# An antibody Fv on the helical face of a DinB protein

## Target, antibody and site

The target is the damage-inducible protein DinB from the Bacteroidota/Chlorobiota group, possibly one domain of it. The binder is an antibody Fv, a VH paired with a VL. A structure prediction model computes every structure and outcome described here; none is measured.

Target: MVLVLREAWDRSNQVTIKLLEEIPEHYLSVKPSYGGRSVGAQFSHINNVRVQWLNAIDPVRYTGLILLQKDDHTYKSKIAEALRISSDRTGDLIDQSIRTDMKVKGFKNGINSFLFYLVSHDSHHRGQVITTLKSAKLNLDNKFLFDLWNSY

Starting design: VH: QVHLVQSGAEVKKPGASVKVSCKASGYTSTDEPMHWVRQAPGQRLEWMGWIILRSDWTRYSQKFQDRVTITRDTSASTAYMELSSLRSEDTAVYYCALPLYSSDPTLLAIWGQGTMVTVSS VL: DIVMTQSPDSLAVSLGERATINCKSSQNDFEFEFIEILVAWYQQKPGQPPKLLFYWTSIRASGVPDRFSGSGSGTDFTLTISSLQAEDVAVYYCHQPFYDHWTFGGGTKVEIK

Backbone model:
């Protein structure tokens, strides 16, 4: 019951990691034709939004976290490691908020609103990754894309 | 309690390399970056880079990236910083430091005792 | 990278008087404008490693006397010694541990006038 939020968050991050792992490493530099973030930069953005929000919410507990930089955007292993760490720290916030009824800075309705925001944000940028690859004719397998939803 | 113990002082000639060790005791997480920082006499503290012991992921300061190599031995909870092509301006005290933001919020960073490296001909 | 700029470089203060040390961070490419940089303050005496005084801008480390106070927000941070004592003669550094790419201020040497 109390673990439901933590488990749901962990599974959402697993979807993001599974997508990242399916993408060949040399596709991480692919950009949309209109410009904007490359595929690797999109995953890096997912991580960095998590990190900056965690710090804003509880700067005492979540300081010194790792931001992915431009030089990291083409390294699948670095992006995956950062996403694992930021996901674990998000899980720590969930656990903390359940135990202490803490306020979540920037989110009046507390931890649930923050988690919906992060999940929505991750999903939004996963969609942009898939669209970027599709527009470049580097489509991922349709069965794989359908099966991602079975992670929940 | 976490405690960082560094290897002893070293005297080197220009052009040589130095390898300084930093052993963490009481440290159970391997996800925090272990940082390396130096301070030349009368100068500011300078960040050199870090390593994550679990993944062997390193990040280096642009100033040092061509000469510094940070490595680890996870079985001994030890990191190593090697600085090559030493110059006289590399004479400094070298520190390792470990932020513990996930374990104890009162421990922003624990510093090693420092290792004096003297580069002279 | 976040550049930390301390002022003054040195400060001479009479015993029992107030000492004020300032640290200013450069602007950076944060995703959100509401993100705040949090700083640490260190005291360093000759021949010794740096000693933590404050972390998260304003939280006192264990064993630090009440005469020390830390404050600030945004890009401007202050360490204050309300009544300088002889043992407070040292160099003081601000430190940005907020992101993994650590940066340090240039230091402020505090002396007795």
């Amino acid at each position: 019951m109390v673990l439901v939020l933590r488990e749901a968050w962990d599974r959402s991050n697993q979807v993001t990691i599974k997508l990242l792992e399916e993408i060949p490493e040399h596709y991480l530099s692919v950009k949309p034709s209109y410009g904007g973030r490359s595929v690797g930069a999109q995953f890096s953005h997912i991580n960095n939004v998590r990190v900056q929000w965690l710090n804003a919410i509880d700067p005492v507990r979540y300081t010194g976290l790792i931001l992915l930089q431009k030089d990291d955007h083409t390294y699948k292993s670095k992006i995956a490691e950062a996403l694992r760490i930021s996901s674990d720290r998000t899980g720590d916030l969930i656990d903390q908020s359940i135990r202490t009824d803490m306020k979540v800075k920037g989110f009046k309705n507390g931890i649930n609103s923050f988690l919906f925001y992060l999940v929505s944000h991750d999903s939004h940028h996963r969609g942009q990754v898939i669209t970027t690859l599709k527009s470049a004719k580097l489509n991922l397998d349709n069965k794989f894309l359908f099966d991602l939803w079975n992670s929940y | 309690q976490v405690h960082l113990v560094q290897s002893g002082a070293e005297v080197k000639k220009p052009g040589a390399s130095v390898k300084v060790s930093c052993k963490a005791s009481g440290y159970t997480s391997t996800d925090e970056p272990m940082h390396w920082v130096r301070q030349a006499p009368g100068q500011r503290l300078e960040w050199m880079g870090w390593i994550i012991l679990r993944s062997d992921w390193t990040r280096y300061s642009q100033k040092f990236q061509d000469r510094v190599t940070i490595t680890r031995d996870t079985s001994a909870s030890t990191a190593y910083m090697e600085l090559s092509s030493l110059r006289s301006e590399d004479t400094a005290v070298y520190y390792c430091a470990l932020p513990l933001y996930s374990s104890d919020p009162t421990l922003l960073a624990i510093w090693g005792q420092g290792t004096m490296v003297t580069v002279s001909s | 990278d976040i550049v930390m700029t301390q002022s003054p470089d040195s400060l001479a203060v009479s015993l029992g008087e107030r000492a004020t040390i300032n640290c200013k961070s450069s602007q950076n490419d944060f995703e959100f404008e509401f993100i705040e940089i949090l700083v640490a303050w260190y005291q360093q005496k000759p021949g010794q490693p740096p000693k933590l005084l404050f972390y998260w801008t304003s939280i006192r480390a264990s064993g630090v006397p009440d005469r020390f106070s830390g404050s600030g927000s945004g890009t401007d941070f202050t360490l204050t010694i309300s009544s300088l004592q002889a043992e407070d003669v040292a160099v003081y550094y601000c430190h940005q541990p907020f992101y993994d790419h650590w940066t340090f201020g240039g230091g402020t040497k505090v002396e007795i006038k």

Residues are numbered sequentially along each chain. VH and VL mark binder residues; all others named belong to the target.

The site combines helical residues, among them Q52, W53, E81, R84 and D88, with a loop running from P59 to Q69. It mixes greasy patches (I66, L67, L68) with charges of both signs. In the starting model, VH W57 packs across I66, L68, K78, E81 and A82, while VH R59 forms a salt bridge with D72. VH D31 pairs with R84 but also sits near the like-charged E81. VL covers the Q52 side of the helix and the loop around P59.

Each trial edits the running best, which changes only when an edited design is predicted to bind better.

## CDR-L1 at Q52

Trial 1 makes one edit, VL I35→Q in CDR-L1. Predicted binding is much stronger, and the edit becomes part of the running best. I35 only packs on Q52. Q35 still packs there, reaches A56 as well, and its side chain hydrogen-bonds to the backbone of Q52. A likely reason is that a polar side chain can satisfy this partly polar surface where isoleucine cannot.

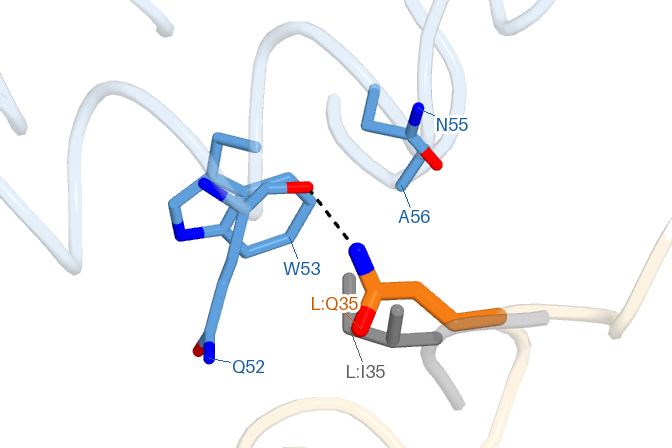
VL I35→Q beside Q52, W53, N55 and A56, with the old side chain in gray, the new one in orange and target residues in blue. Only one of the repeated predictions is pictured each time, with dashes for its possible hydrogen bonds; the discussion ignores those that don't recur across predictions.

## CDR-H2 and the aromatic contacts of VL

Trial 2 pairs VH R59→K in CDR-H2 with VL F34→Y in CDR-L1. The calculation strongly disfavors the pair, and the running best stands. R59 bonds through its side chain to the backbone of L67, packs on Q69 and bridges to D72; F34 packs on W53, A56 and K105. The edited design has no reliable placement, so its contacts cannot be read. Lysine keeps the positive charge but lacks arginine's broad hydrogen-bonding group, which may matter here, though the trial cannot separate the two edits.

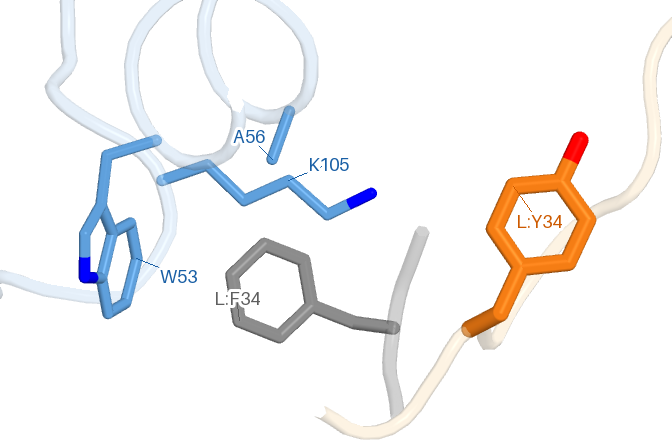
VL F34→Y laid onto the earlier design's pose, near W53, A56 and K105.

In trial 3 the edits are VH Y101→M in CDR-H3 and VL Q35→T in CDR-L1. Predicted binding is much weaker, so neither is kept. Y101 makes only marginal contact with V60 and R61, whereas Q35 holds the Q52 backbone and packs on Q52 and A56. Threonine is polar but shorter, and may not reach as far. Again the model gives no dependable pose, and the loss cannot be assigned to one edit.

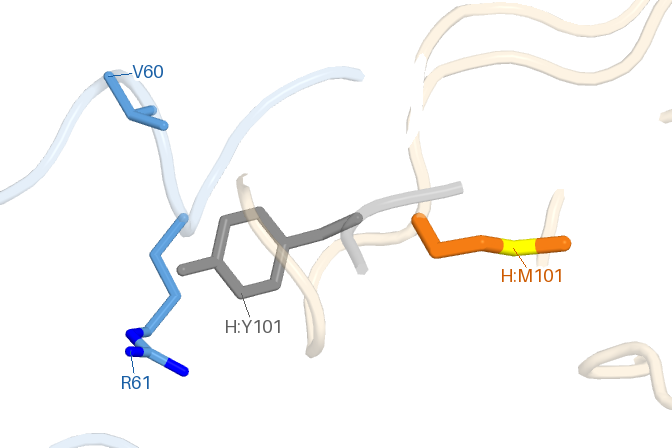
VH Y101→M beside V60 and R61.

Trial 4 combines VH S55→P in CDR-H2 with VL F98→Y in CDR-L3. The pair is heavily disfavored by the calculation and is dropped. S55 hydrogen-bonds to E81 and packs on it; F98 packs on N55 and shares a backbone-to-backbone hydrogen bond with G64. Proline has no hydroxyl to replace serine's, a plausible cost beside E81, but the part played by F98→Y remains open.

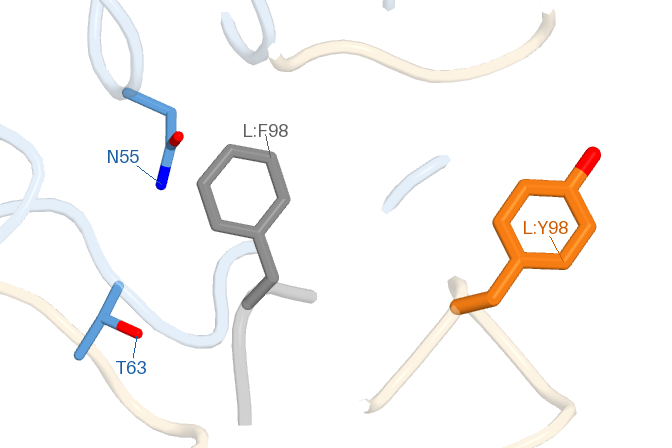
VL F98→Y laid onto the earlier design's pose, with N55 and T63.

Trial 5 brings VH R59→Q together with VL L38→Y, in CDR-H2 and CDR-L1. Predicted binding falls sharply, leaving the running best unchanged. Glutamine is polar but uncharged, so it cannot rebuild the salt bridge that R59 makes with D72. L38 packs on P59, and tyrosine is bulkier there. Either change could contribute; with no trustworthy pose, the contacts do not decide between them.

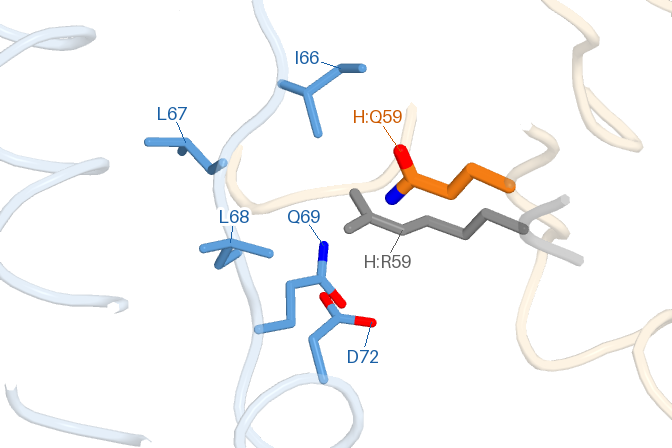
VH R59→Q laid onto the earlier design's pose, near I66, L67, L68, Q69 and D72.

Trial 6 joins VH R59→K to VL F98→Y. This combination also scores as much weaker predicted binding and is set aside. Both edits have appeared before with other partners, and here too the modelled complex loses its defined placement. The arginine's joint hold on D72 and the L67 backbone may be hard for lysine to copy, yet F98→Y is present as well, so neither edit is isolated.

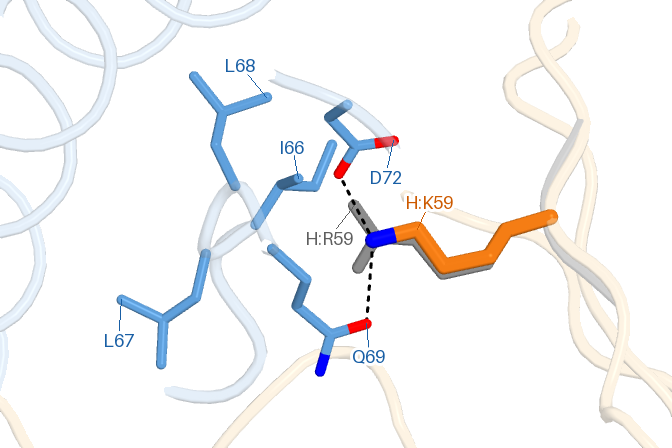
VH R59→K beside I66, L67, L68, Q69 and D72.

Trial 7 changes two VH aromatics, W57→Y in CDR-H2 and Y101→F in CDR-H3. The calculation disfavors them by a wide margin, and they are not carried forward. W57 has the broadest contact in the interface, touching I66, L68, K78, E81 and A82, while Y101 only grazes V60 and R61. Tyrosine is smaller than tryptophan, so lost coverage is a reasonable inference, although the edits come together and the new pose is uncertain.

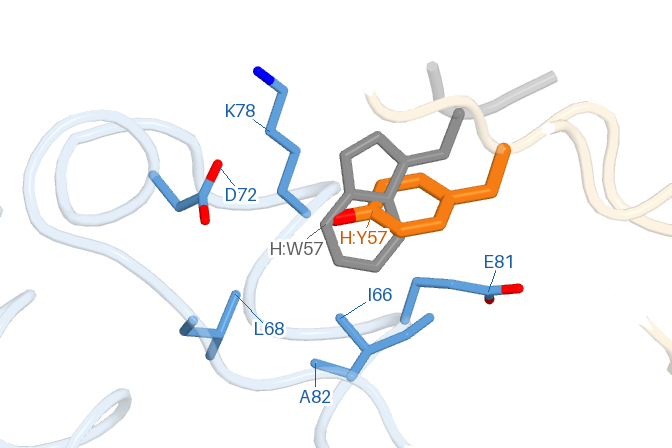
VH W57→Y laid onto the earlier design's pose, with I66, L68, D72, K78, E81 and A82.

Trial 8 shifts to VL alone, with E31→D in CDR-L1 and F98→Y in CDR-L3. Predicted binding is far weaker, and the running best remains. E31 packs on Q52, and F98 has its contacts with N55 and G64. Aspartate keeps the charge on a shorter side chain, which may give up reach toward Q52. No settled pose emerges to test this, and F98→Y could equally be involved.

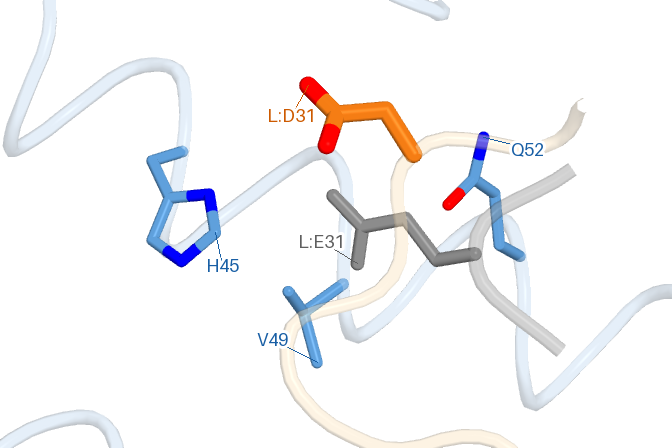
VL E31→D beside H45, V49 and Q52.

## The loop around G64 and R61

Trial 9 edits VL twice, E33→P in CDR-L1 and P97→Q in CDR-L3. Predicted binding is stronger, and both edits join the running best. E33 has no steady target contact, and P33 barely meets A56. At position 97, a backbone hydrogen bond with G64 gives way to packing on G64. Nearby, VL Y99 gains contact with Q52 and L65 and VL F34 gains G106, while VL F98 loses N55. The extra Y99 packing may help, but the edits are not separated.

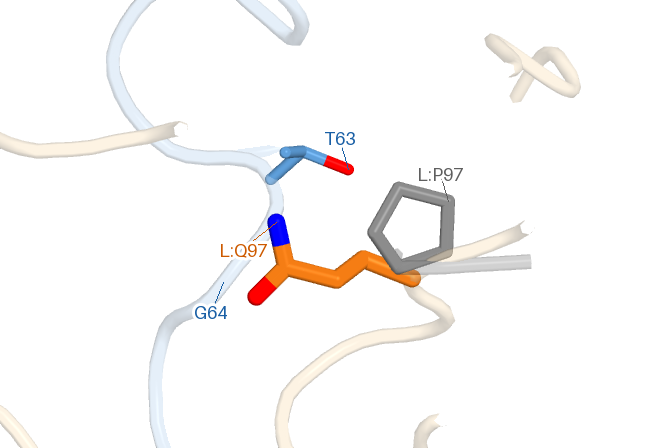
VL P97→Q beside T63 and G64.

Trial 10 consists of VH P33→L in CDR-H1 and VH A109→V in CDR-H3. The calculation finds predicted binding about the same, so the running best is retained. Both P33 and L33 pack on I66, and position 109 has no steady target contact with either residue. VH I52 loses I66, and VL Y99 loses L65. One nonpolar side chain replacing another on I66 fits the near-neutral result.

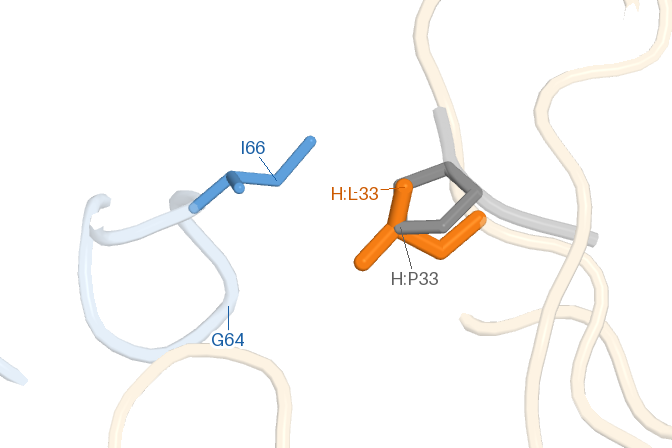
VH P33→L beside G64 and I66.

Trial 11 pairs VH P105→D in CDR-H3 with VL L38→S in CDR-L1. The pair is favored by the calculation and replaces the running best. P105 touches nothing steadily; D105 forms a salt bridge with R61, a pairing of opposite charges that plausibly helps. S38 gives up the packing of L38 on P59, but VL W56 now covers P59. VL Y55 gains V60, VL Q35 hydrogen-bonds to N55, and VL F34 leaves G106. The share due to each edit is unknown.

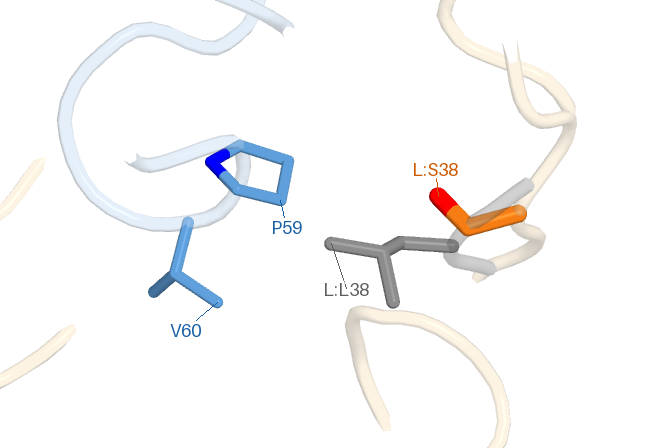
VL L38→S beside P59 and V60.

Trial 12 tests a single edit, VL Q97→H in CDR-L3. Predicted binding is much weaker, and Q97 stays. Q97 hydrogen-bonds to T63 and packs on G64; H97 only brushes both. The bond between VH S55 and E81 and the contact of VL Y99 with L65 also vanish, though VL F34 regains G106. Histidine's ring has a different shape from glutamine's flexible amide and probably fits this loop less well.

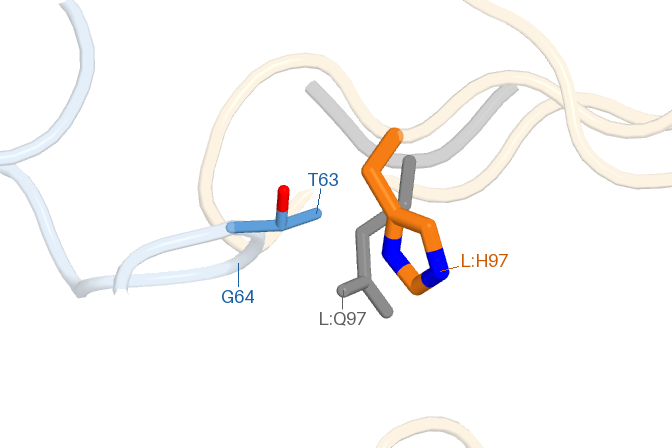
VL Q97→H beside T63 and G64.

## CDR-H1 and the charged helix

Trial 13 places VH D31→Y in CDR-H1 alongside VH L53→P in CDR-H2. Predicted binding drops steeply, and the pair is rejected. D31 bridges to R84 and packs on I85, despite like charges at E81 and D88. Y31 packs on I85, D88 and R89 and hydrogen-bonds to D88, but tyrosine is neutral and cannot replace the salt bridge, a likely cost. Position 53 has no steady contact before or after. The S55 bond to E81 is lost too, while VH L107 gains V60 and T63.

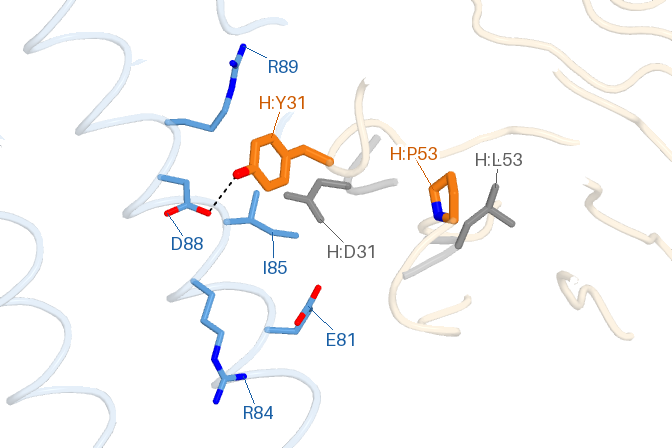
VH D31→Y and L53→P, with E81, R84, I85, D88 and R89.

Trial 14 links VH D31→E with VL D100→S, in CDR-H1 and CDR-L3. The calculation disfavors the pair strongly, and it goes no further. E31 keeps the charge but loses R84 and I85, remaining close to the like-charged D88. D100 packs on I66, bonds through its side chain to the L67 backbone and pairs backbone to backbone with L65; S100 keeps only a side-chain bond to the G64 backbone. Both sites lose contacts, so the weakening may come from either or both.

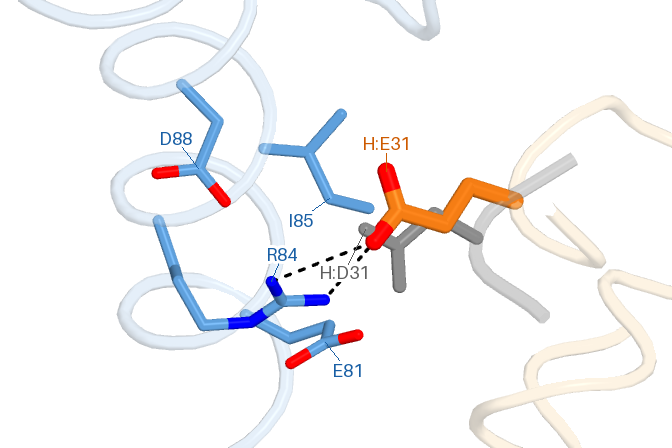
VH D31→E beside E81, R84, I85 and D88.

Trial 15 sets VH S55→D in CDR-H2 beside VH L100→Y in CDR-H3. Predicted binding is much weaker, and the running best holds. S55 hydrogen-bonds to E81 and packs on it, whereas aspartate would bring a second negative charge there, a probable source of repulsion. L100 barely contacts T63. The edited complex has no firm pose, and L100→Y cannot be excluded as a contributor.

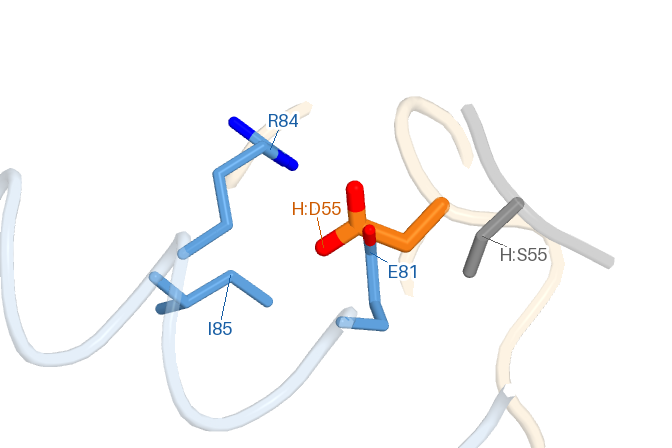
VH S55→D laid onto the earlier design's pose, near E81, R84 and I85.

## The final design

The overall best is the design from trial 11, carrying VL I35→Q, E33→P, P97→Q and L38→S with VH P105→D. Its predicted binding is much stronger than the starting design's, and its modelled interface is confident.

Final design: VH: QVHLVQSGAEVKKPGASVKVSCKASGYTSTDEPMHWVRQAPGQRLEWMGWIILRSDWTRYSQKFQDRVTITRDTSASTAYMELSSLRSEDTAVYYCALPLYSSDDTLLAIWGQGTMVTVSS VL: DIVMTQSPDSLAVSLGERATINCKSSQNDFEFPFQEISVAWYQQKPGQPPKLLFYWTSIRASGVPDRFSGSGSGTDFTLTISSLQAEDVAVYYCHQQFYDHWTFGGGTKVEIK

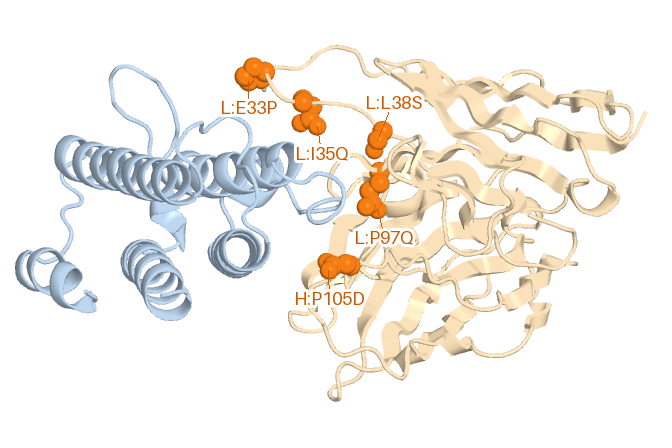
The whole final complex, with the target in pale blue, the binder in pale orange and the side chains that differ from the start as orange spheres.

## What this target wants from a binder

The predictions favor a broad aromatic at VH 57, over I66, L68 and the E81 helix, and an arginine at VH 59, where charge meets D72 and the side chain also holds the L67 backbone. Replacements at both positions fare badly, but always with a second edit present. The same doubt applies to VH S55, a small polar residue beside E81 where proline and aspartate both accompany losses, and to VH D31, whose salt bridge with R84 is missing with either tyrosine or glutamate.

On VL, the clearest lessons come from single edits: glutamine is favored over isoleucine at 35, against Q52, and over histidine at 97, against T63 and G64. Phenylalanine at 34 and 98 and aspartate at 100 look worth keeping, though no trial isolates them. An acidic residue at VH 105 offers R61 an opposite charge, and VL 38 appears to tolerate serine in that same pairing. VH 33 accepts either proline or leucine on I66.

What the predictions advise against is adding negative charge beside E81, trimming the large aromatic at VH 57, or giving up the arginine opposite D72.